Scientist: Which surface of the target does this nanobody cover?

Colleague: A largely acidic patch of strands, loops and a short helical stretch on a STAS domain-containing protein from Cyanobacteriota. All the structures and outcomes here are computed predictions, untested by experiment.

Scientist: The target sequence is: MTHSSFLQDELKIVEQIDGDQVILKLNGALSVTTVPYFRQAVQPFIDRKLSAIVLDFEGVTKIVSRGVGAAIDMAVQAKKQGGKLRLENVGKYGRSLYIQGVHLVAEVPELEGFEP

The starting nanobody is: QLQLVESGGGLVQPGGSLRLSCEASGFIFSISRMGWYRQAPGKQRELVAYITSGGSTNYADSVKGRFTISRDNAKNTVYLQMNSLRPEDTAIYYCAKLYRLGDSLEANYWGKGTPVTVSS

Predicted complex (target, then binder):
Amino acid sequence: MTHSSFLQDELKIVEQIDGDQVILKLNGALSVTTVPYFRQAVQPFIDRKLSAIVLDFEGVTKIVSRGVGAAIDMAVQAKKQGGKLRLENVGKYGRSLYIQGVHLVAEVPELEGFEP
Amino acid sequence: QLQLVESGGGLVQPGGSLRLSCEASGFIFSISRMGWYRQAPGKQRELVAYITSGGSTNYADSVKGRFTISRDNAKNTVYLQMNSLRPEDTAIYYCAKLYRLGDSLEANYWGKGTPVTVSS
């Protein structure tokens, strides 16, 4: 079925500037094919040294290890610039994000008190 | 620290009204999906109503037309207006923060609850 092999993951990002922070609403997948777009969308806000970059995960349908790695990398970069990355509405991805250590470099309010 | 604090419960006669409030903190309320659940003695907790960040609402069939969920993002508060109350509405009502799981919703944080008793 050659037409079905044309299916690709998509990621749409909607920005909402809120003072000295930005909220990036993620809709779709954080997969191998969309991670470059994700990095490209986040990087300018890191470079602007905002106090916080908020990733809203409510619309996230899938996240793979490379996507988690990208989030970790962006969080480290934001911290080096004096800001922070904050993940909201992580829901079912919370356990996976915790196991991969995202909470060590980013704020994840839903994981506060989630201790091994 | 994420907190959900309910208030407004009490004793009311059948046909009466109550308005429940839930004040939220520790997360960005304006982008969060919120809901009300209830649990009657000896029964499983059930979803009553939810409201999306954009203000869209959904209700359990048993409360449609009688209950209205709303939100005030400036006050980080979600409300449940309960009209035409019936004895079967007697329960502890819980505010919850929800997340989407495919086509379904799950609650990952709960308030301590506010009791509602509908009795003659």

Numbering runs sequentially along each chain, with no antibody scheme. What comes of N to V at position 108 and Y to S at position 109, in the binder's CDR3?

Colleague: The variant scores far below the start, our initial reference. Both original residues hydrogen-bond to target E110, and the tyrosine also lies against it. The variant has no reliable pose, plausibly because valine's side chain cannot hydrogen-bond and serine cannot replace a ring.

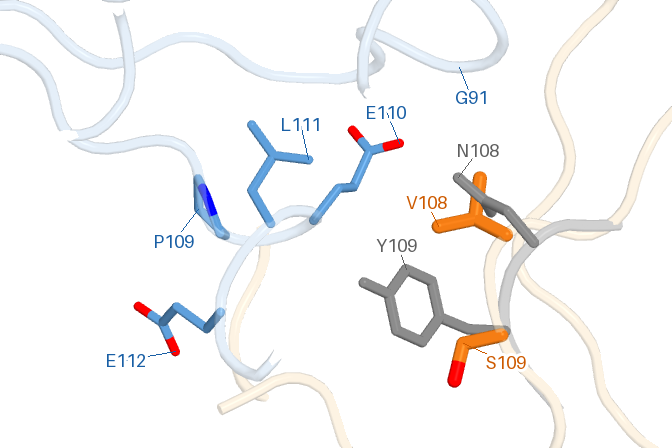
N to V at position 108 and Y to S at position 109 on the reference pose near target E110, with old side chains gray, new ones orange and target residues blue. Here and below, any dashes link polar atoms that lie close in one sampled model; only those that persist from model to model count as bonds in the text.

Scientist: What about G to N at position 26 and R to N at position 33 in CDR1, with Y to N at position 99 in CDR3?

Colleague: Predicted affinity increases, and this becomes the reference. Binder N33 hydrogen-bonds to target E58, whose salt bridge passes from binder R33 to R100. N99 keeps target G91, loses K92 and bonds to E110, while position 26 stays peripheral. Binder L101 loses its packing and N108 its hydrogen bond. No single replacement can take credit from this comparison.

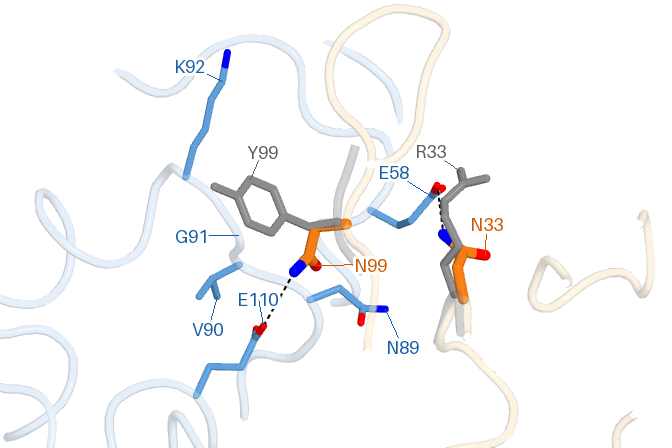
Y to N at position 99 and R to N at position 33, with target E58, G91, K92 and E110.

Scientist: And F to W at position 27 with I to Q at position 31, both in CDR1?

Colleague: Computed binding goes down sharply. Binder F27 only grazes the target, but I31 rests against target I23, D56 and E88. Polar glutamine may suit that spot poorly, though without a dependable pose the tryptophan remains a suspect too.

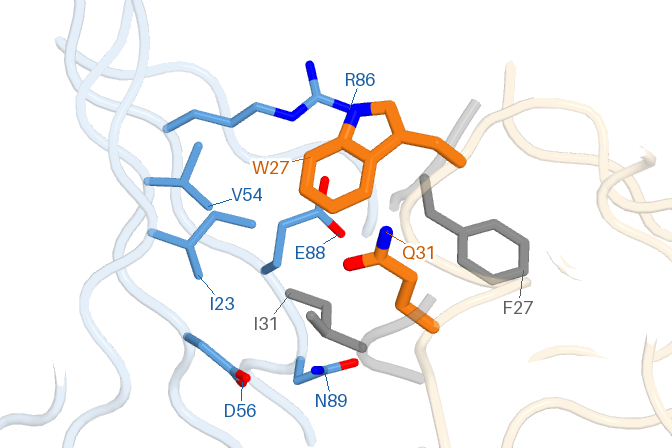
I to Q at position 31 and F to W at position 27 on the reference pose, near target I23, D56 and E88.

Scientist: How about S to R at position 32 in CDR1 and K to S at position 97 in CDR3?

Colleague: That pair underperforms badly in silico. Binder K97 normally hydrogen-bonds to target N89 and pairs with the negative E110, while S32 just brushes N89. No clear pose emerges; lost charge pairing or crowding by arginine could be responsible.

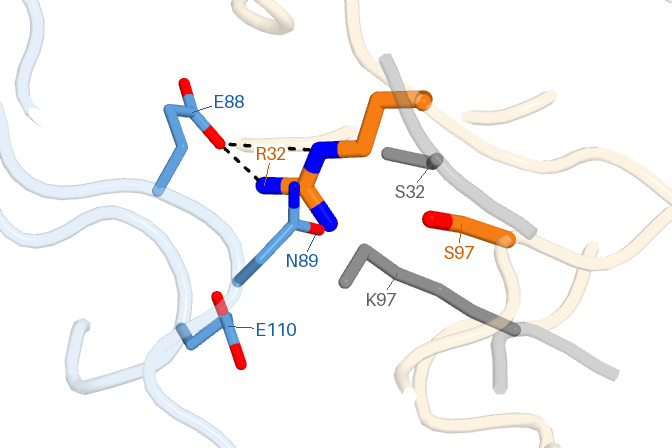
S to R at position 32 and K to S at position 97, with target E88, N89 and E110.

Scientist: Take N to W at position 26, I to R at position 28 and R to G at position 100.

Colleague: Predicted affinity decreases steeply, and the placement is uncertain. The variant gives up I28, a CDR1 residue nestled against target V54 and E88, and the CDR3 salt bridge to target E58. Either loss might matter, as might the bulk at 26.

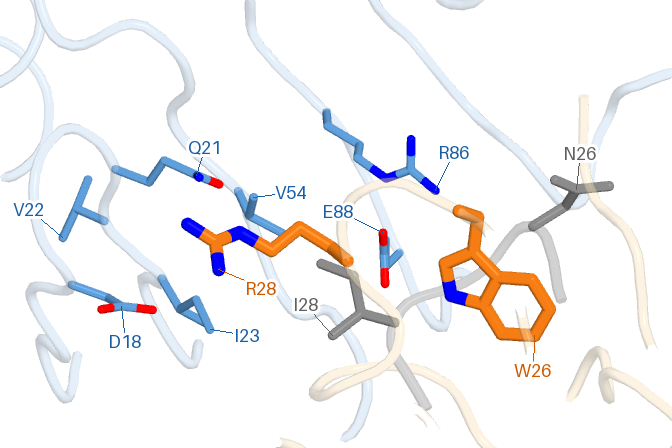
I to R at position 28 and N to W at position 26, with target V54, R86 and E88.

Scientist: What happens with N to L at position 26 and S to Y at position 32?

Colleague: It scores far below the reference, with no trustworthy pose. Neither original residue makes much contact, so I suspect the added bulk, perhaps a tyrosine ring with too little room beside target N89.

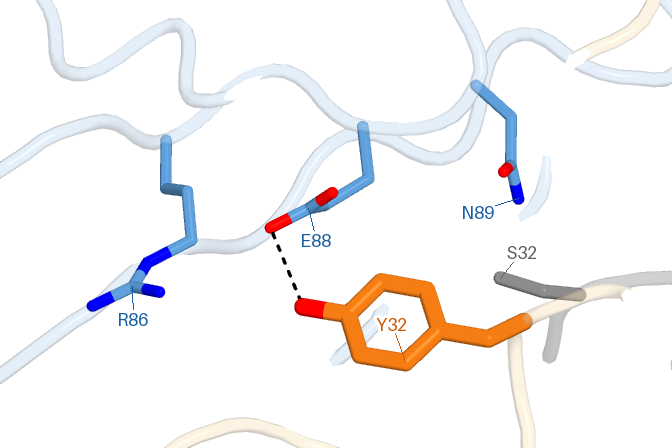
S to Y at position 32, with target R86, E88 and N89.

Scientist: And F to I at position 27 with Y to W at position 109?

Colleague: Computed binding goes down. Position 27 stays marginal. Tryptophan still leans on target E110 but lacks tyrosine's hydrogen bond to its backbone, and binder framework residue L2 loses its packing there. That suggests a role for the hydroxyl, without isolating it.

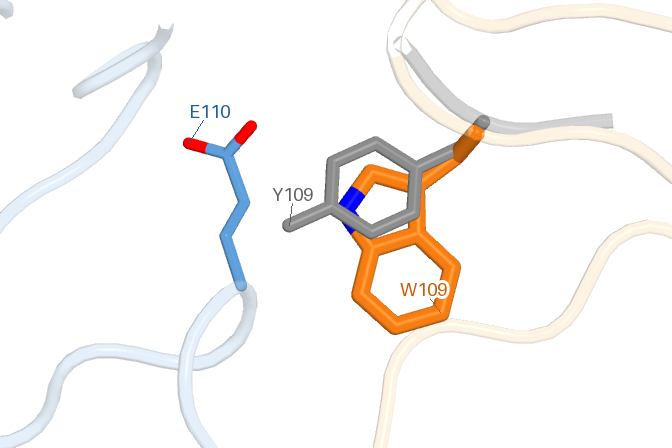
Y to W at position 109, beside target E110.

Scientist: What about N to G at position 26 and N to Y at position 99?

Colleague: This outperforms the reference in silico and takes its place. Binder Y99 again spans target G91 and K92, and binder N108 regains its bond to E110. Both replacements restore starting residues, so N33 alone accounts for the advantage over the start. Perhaps a short, neutral side chain there leaves target E58 free for binder R100.

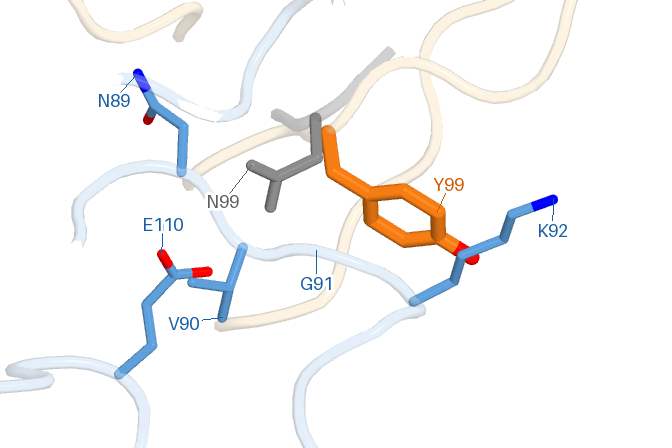
N to Y at position 99, with target G91, K92 and E110.

Scientist: How does L to D at position 101, in CDR3, fare?

Colleague: Predicted affinity increases, and the replacement is carried forward. Leucine hardly reaches target K92, whereas aspartate forms a salt bridge with it. The gain probably comes from matching a positive charge on this mostly acidic surface.

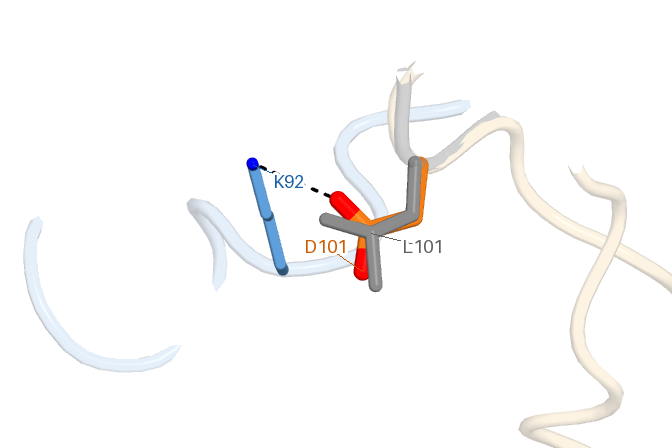
L to D at position 101, beside target K92.

Scientist: And S to T at position 32 with R to G at position 100?

Colleague: The variant scores far below the new reference and cannot be placed reliably. Glycine removes the arginine that both lies along target E58 and pairs with its charge, and it may loosen CDR3. Threonine's extra methyl near target N89 could also contribute.

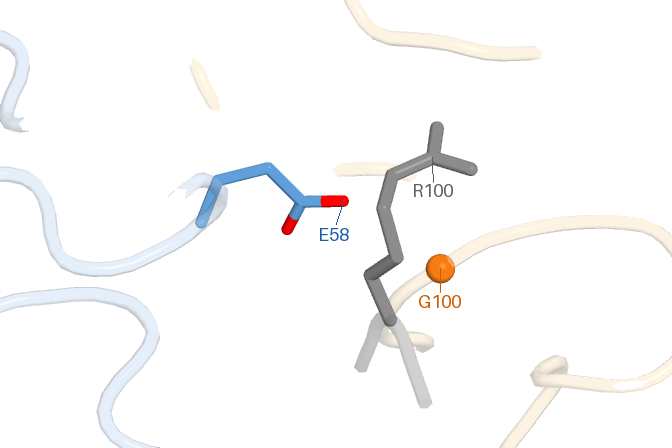
R to G at position 100, beside target E58.

Scientist: What does N to K at position 108 do alone?

Colleague: It underperforms in silico. Lysine might seem a natural partner for target E110, but it bonds to the backbone of target G91, and asparagine's bond to E110 is lost. Binder Y99 also trades target K92 for N89 and E110. Opposite charges apparently need suitable geometry too.

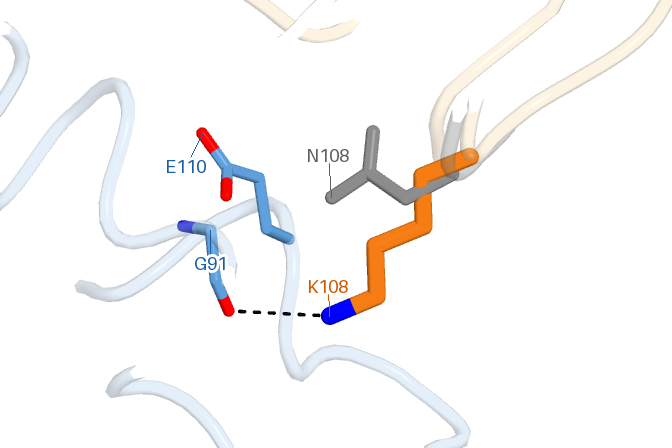
N to K at position 108, with target G91 and E110.

Scientist: Consider G to Q at position 26, F to W at position 27 and I to L at position 31.

Colleague: Computed binding goes down a long way. Binder positions 26 and 27 still only skim the surface, and leucine keeps isoleucine's partners, including the backbone bond to target N89. The contacts don't explain this drop.

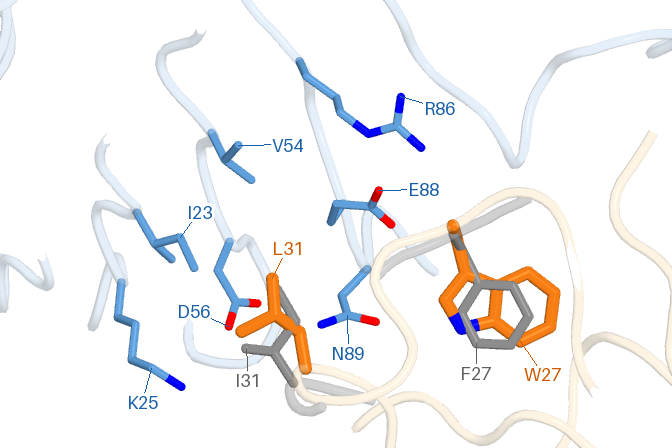
I to L at position 31 and F to W at position 27, with target I23, D56, R86 and E88.

Scientist: And just I to V at position 31?

Colleague: Predicted affinity decreases greatly. Valine retains target I23, D56 and the backbone bond to N89, but no longer presses against E88. It is only one carbon smaller, which suggests that this site needs isoleucine's full reach.

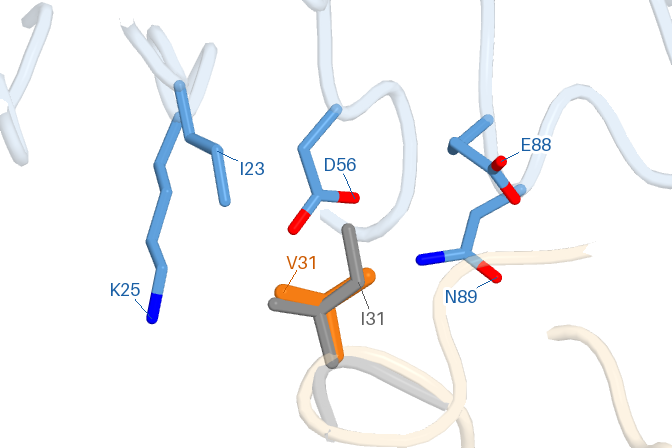
I to V at position 31, with target I23, D56, E88 and N89.

Scientist: What about R to N at position 100?

Colleague: That scores far below the reference. Short, neutral asparagine scarcely meets target E58, losing both the packing and the salt bridge. A new backbone hydrogen bond between binder D101 and target K92 evidently cannot compensate.

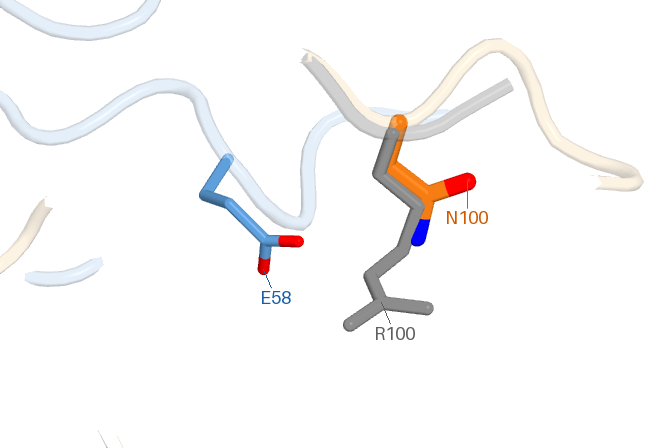
R to N at position 100, beside target E58.

Scientist: How about I to T at position 28 with Y to H at position 109?

Colleague: Computed binding is about level, so the reference stays. Threonine gives up target V54 but keeps E88 and adds hydrogen bonds to R86 and E88. Histidine reproduces tyrosine's contacts with target E110. Binder L2, F27 and Y99 also change contacts, so gains and losses may cancel.

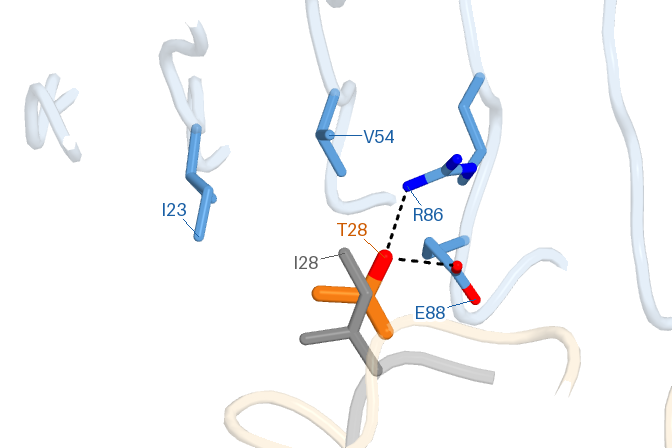
I to T at position 28, with target V54, R86 and E88.

Scientist: And S to R at position 32 with N to R at position 33?

Colleague: The pair underperforms heavily in silico, leaving no convincing pose. It replaces binder N33, which hydrogen-bonds to target E58, with the less favored starting arginine. The other arginine may crowd target N89, which serine only brushes.

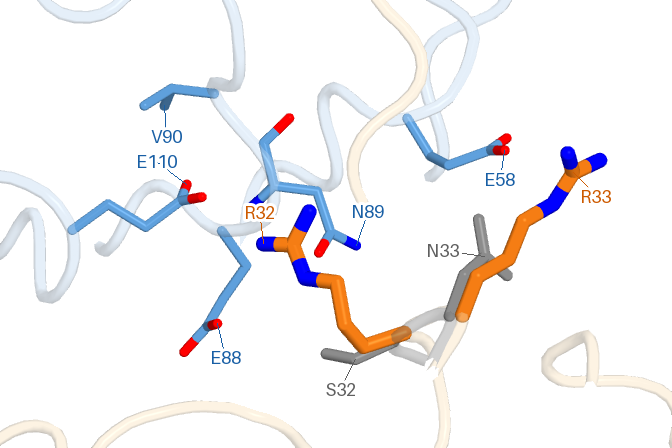
S to R at position 32 and N to R at position 33 on the reference pose, near target E58, E88 and N89.

Scientist: What follows from D to P at position 101 and Y to D at position 109?

Colleague: A large decrease in predicted affinity. Neither new residue holds a stable contact, so their links to target K92 and E110 disappear. The pose shifts, and binder K97 and R100 lose their salt bridges too. Aspartate may be repelled by E110, and proline may distort CDR3.

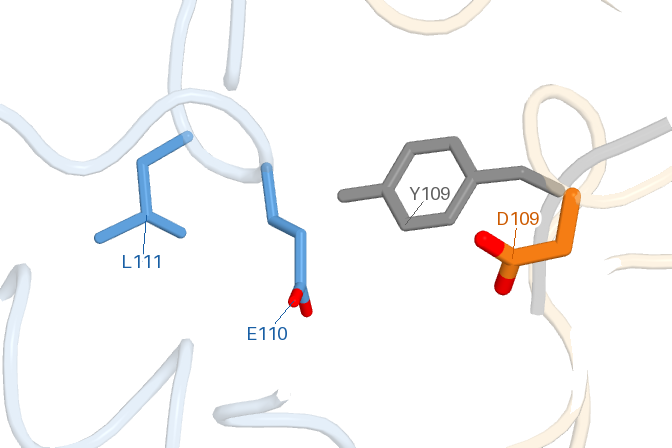
Y to D at position 109, with target E110 and L111.

Scientist: What about S to Q at position 32?

Colleague: Computed binding goes down sharply. Where serine makes little contact, glutamine hydrogen-bonds to target E88, and binder G26 and K97 gain contacts too. Those gains don't explain the result. Every variant enlarging position 32 fares poorly, so limited space is a reasonable inference.

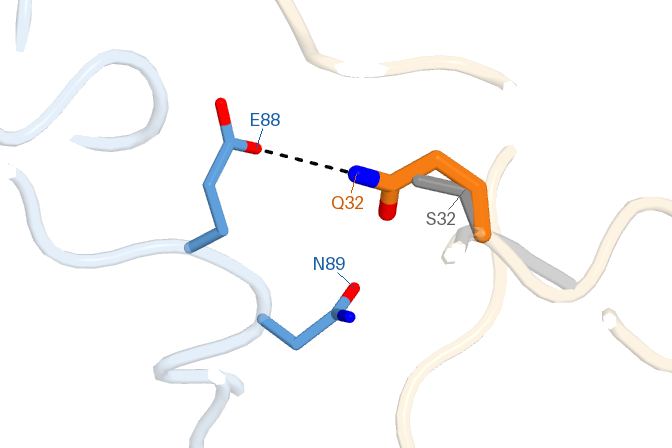
S to Q at position 32, with target E88 and N89.

Scientist: And I to V at position 28 with I to Q at position 31?

Colleague: It scores far below the reference, with no settled pose. The two isoleucines normally cover target I23, V54, D56 and E88 on the strands. Shortening one and making the other polar probably spoils that fit, though their effects can't be separated.

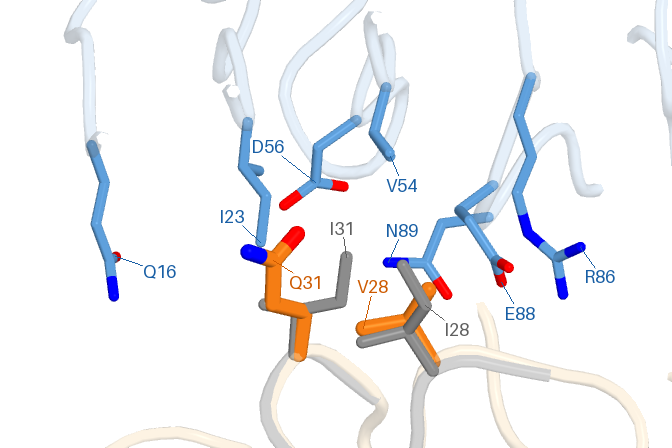
I to Q at position 31 and I to V at position 28 on the reference pose, near target I23, V54, D56 and E88.

Scientist: Which design comes out best overall?

Colleague: The one carrying R to N at position 33 and L to D at position 101. It scores far above the start, with a confidently predicted interface.

Its sequence is: QLQLVESGGGLVQPGGSLRLSCEASGFIFSISNMGWYRQAPGKQRELVAYITSGGSTNYADSVKGRFTISRDNAKNTVYLQMNSLRPEDTAIYYCAKLYRDGDSLEANYWGKGTPVTVSS

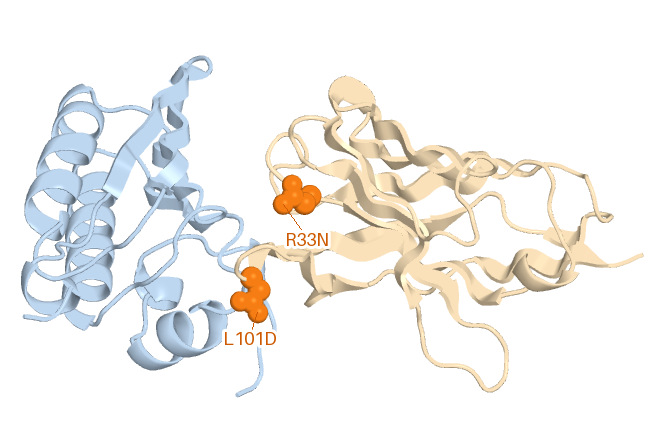
The final complex, with the target pale blue, the binder pale orange and side chains that differ from the start as orange spheres.

Scientist: So what does this target want from a binder?

Colleague: The predictions favor close packing on the strands, with well-placed charges alongside. Single replacements support isoleucine at 31 against target I23, D56 and E88, arginine at 100 and asparagine at 33 sharing target E58, aspartate at 101 for target K92, asparagine at 108 for target E110, and a small serine at 32.

Combined replacements suggest, less firmly, keeping lysine at 97 for target N89 and E110, tyrosine at 99 over target G91 and K92, and a ring at 109 that can hydrogen-bond to E110's backbone. Isoleucine suits position 28, though threonine is tolerated alongside histidine at 109.

The predictions disfavor enlarging 32, trimming 31, removing the charge at 100, or adding positive residues simply because the surface is acidic.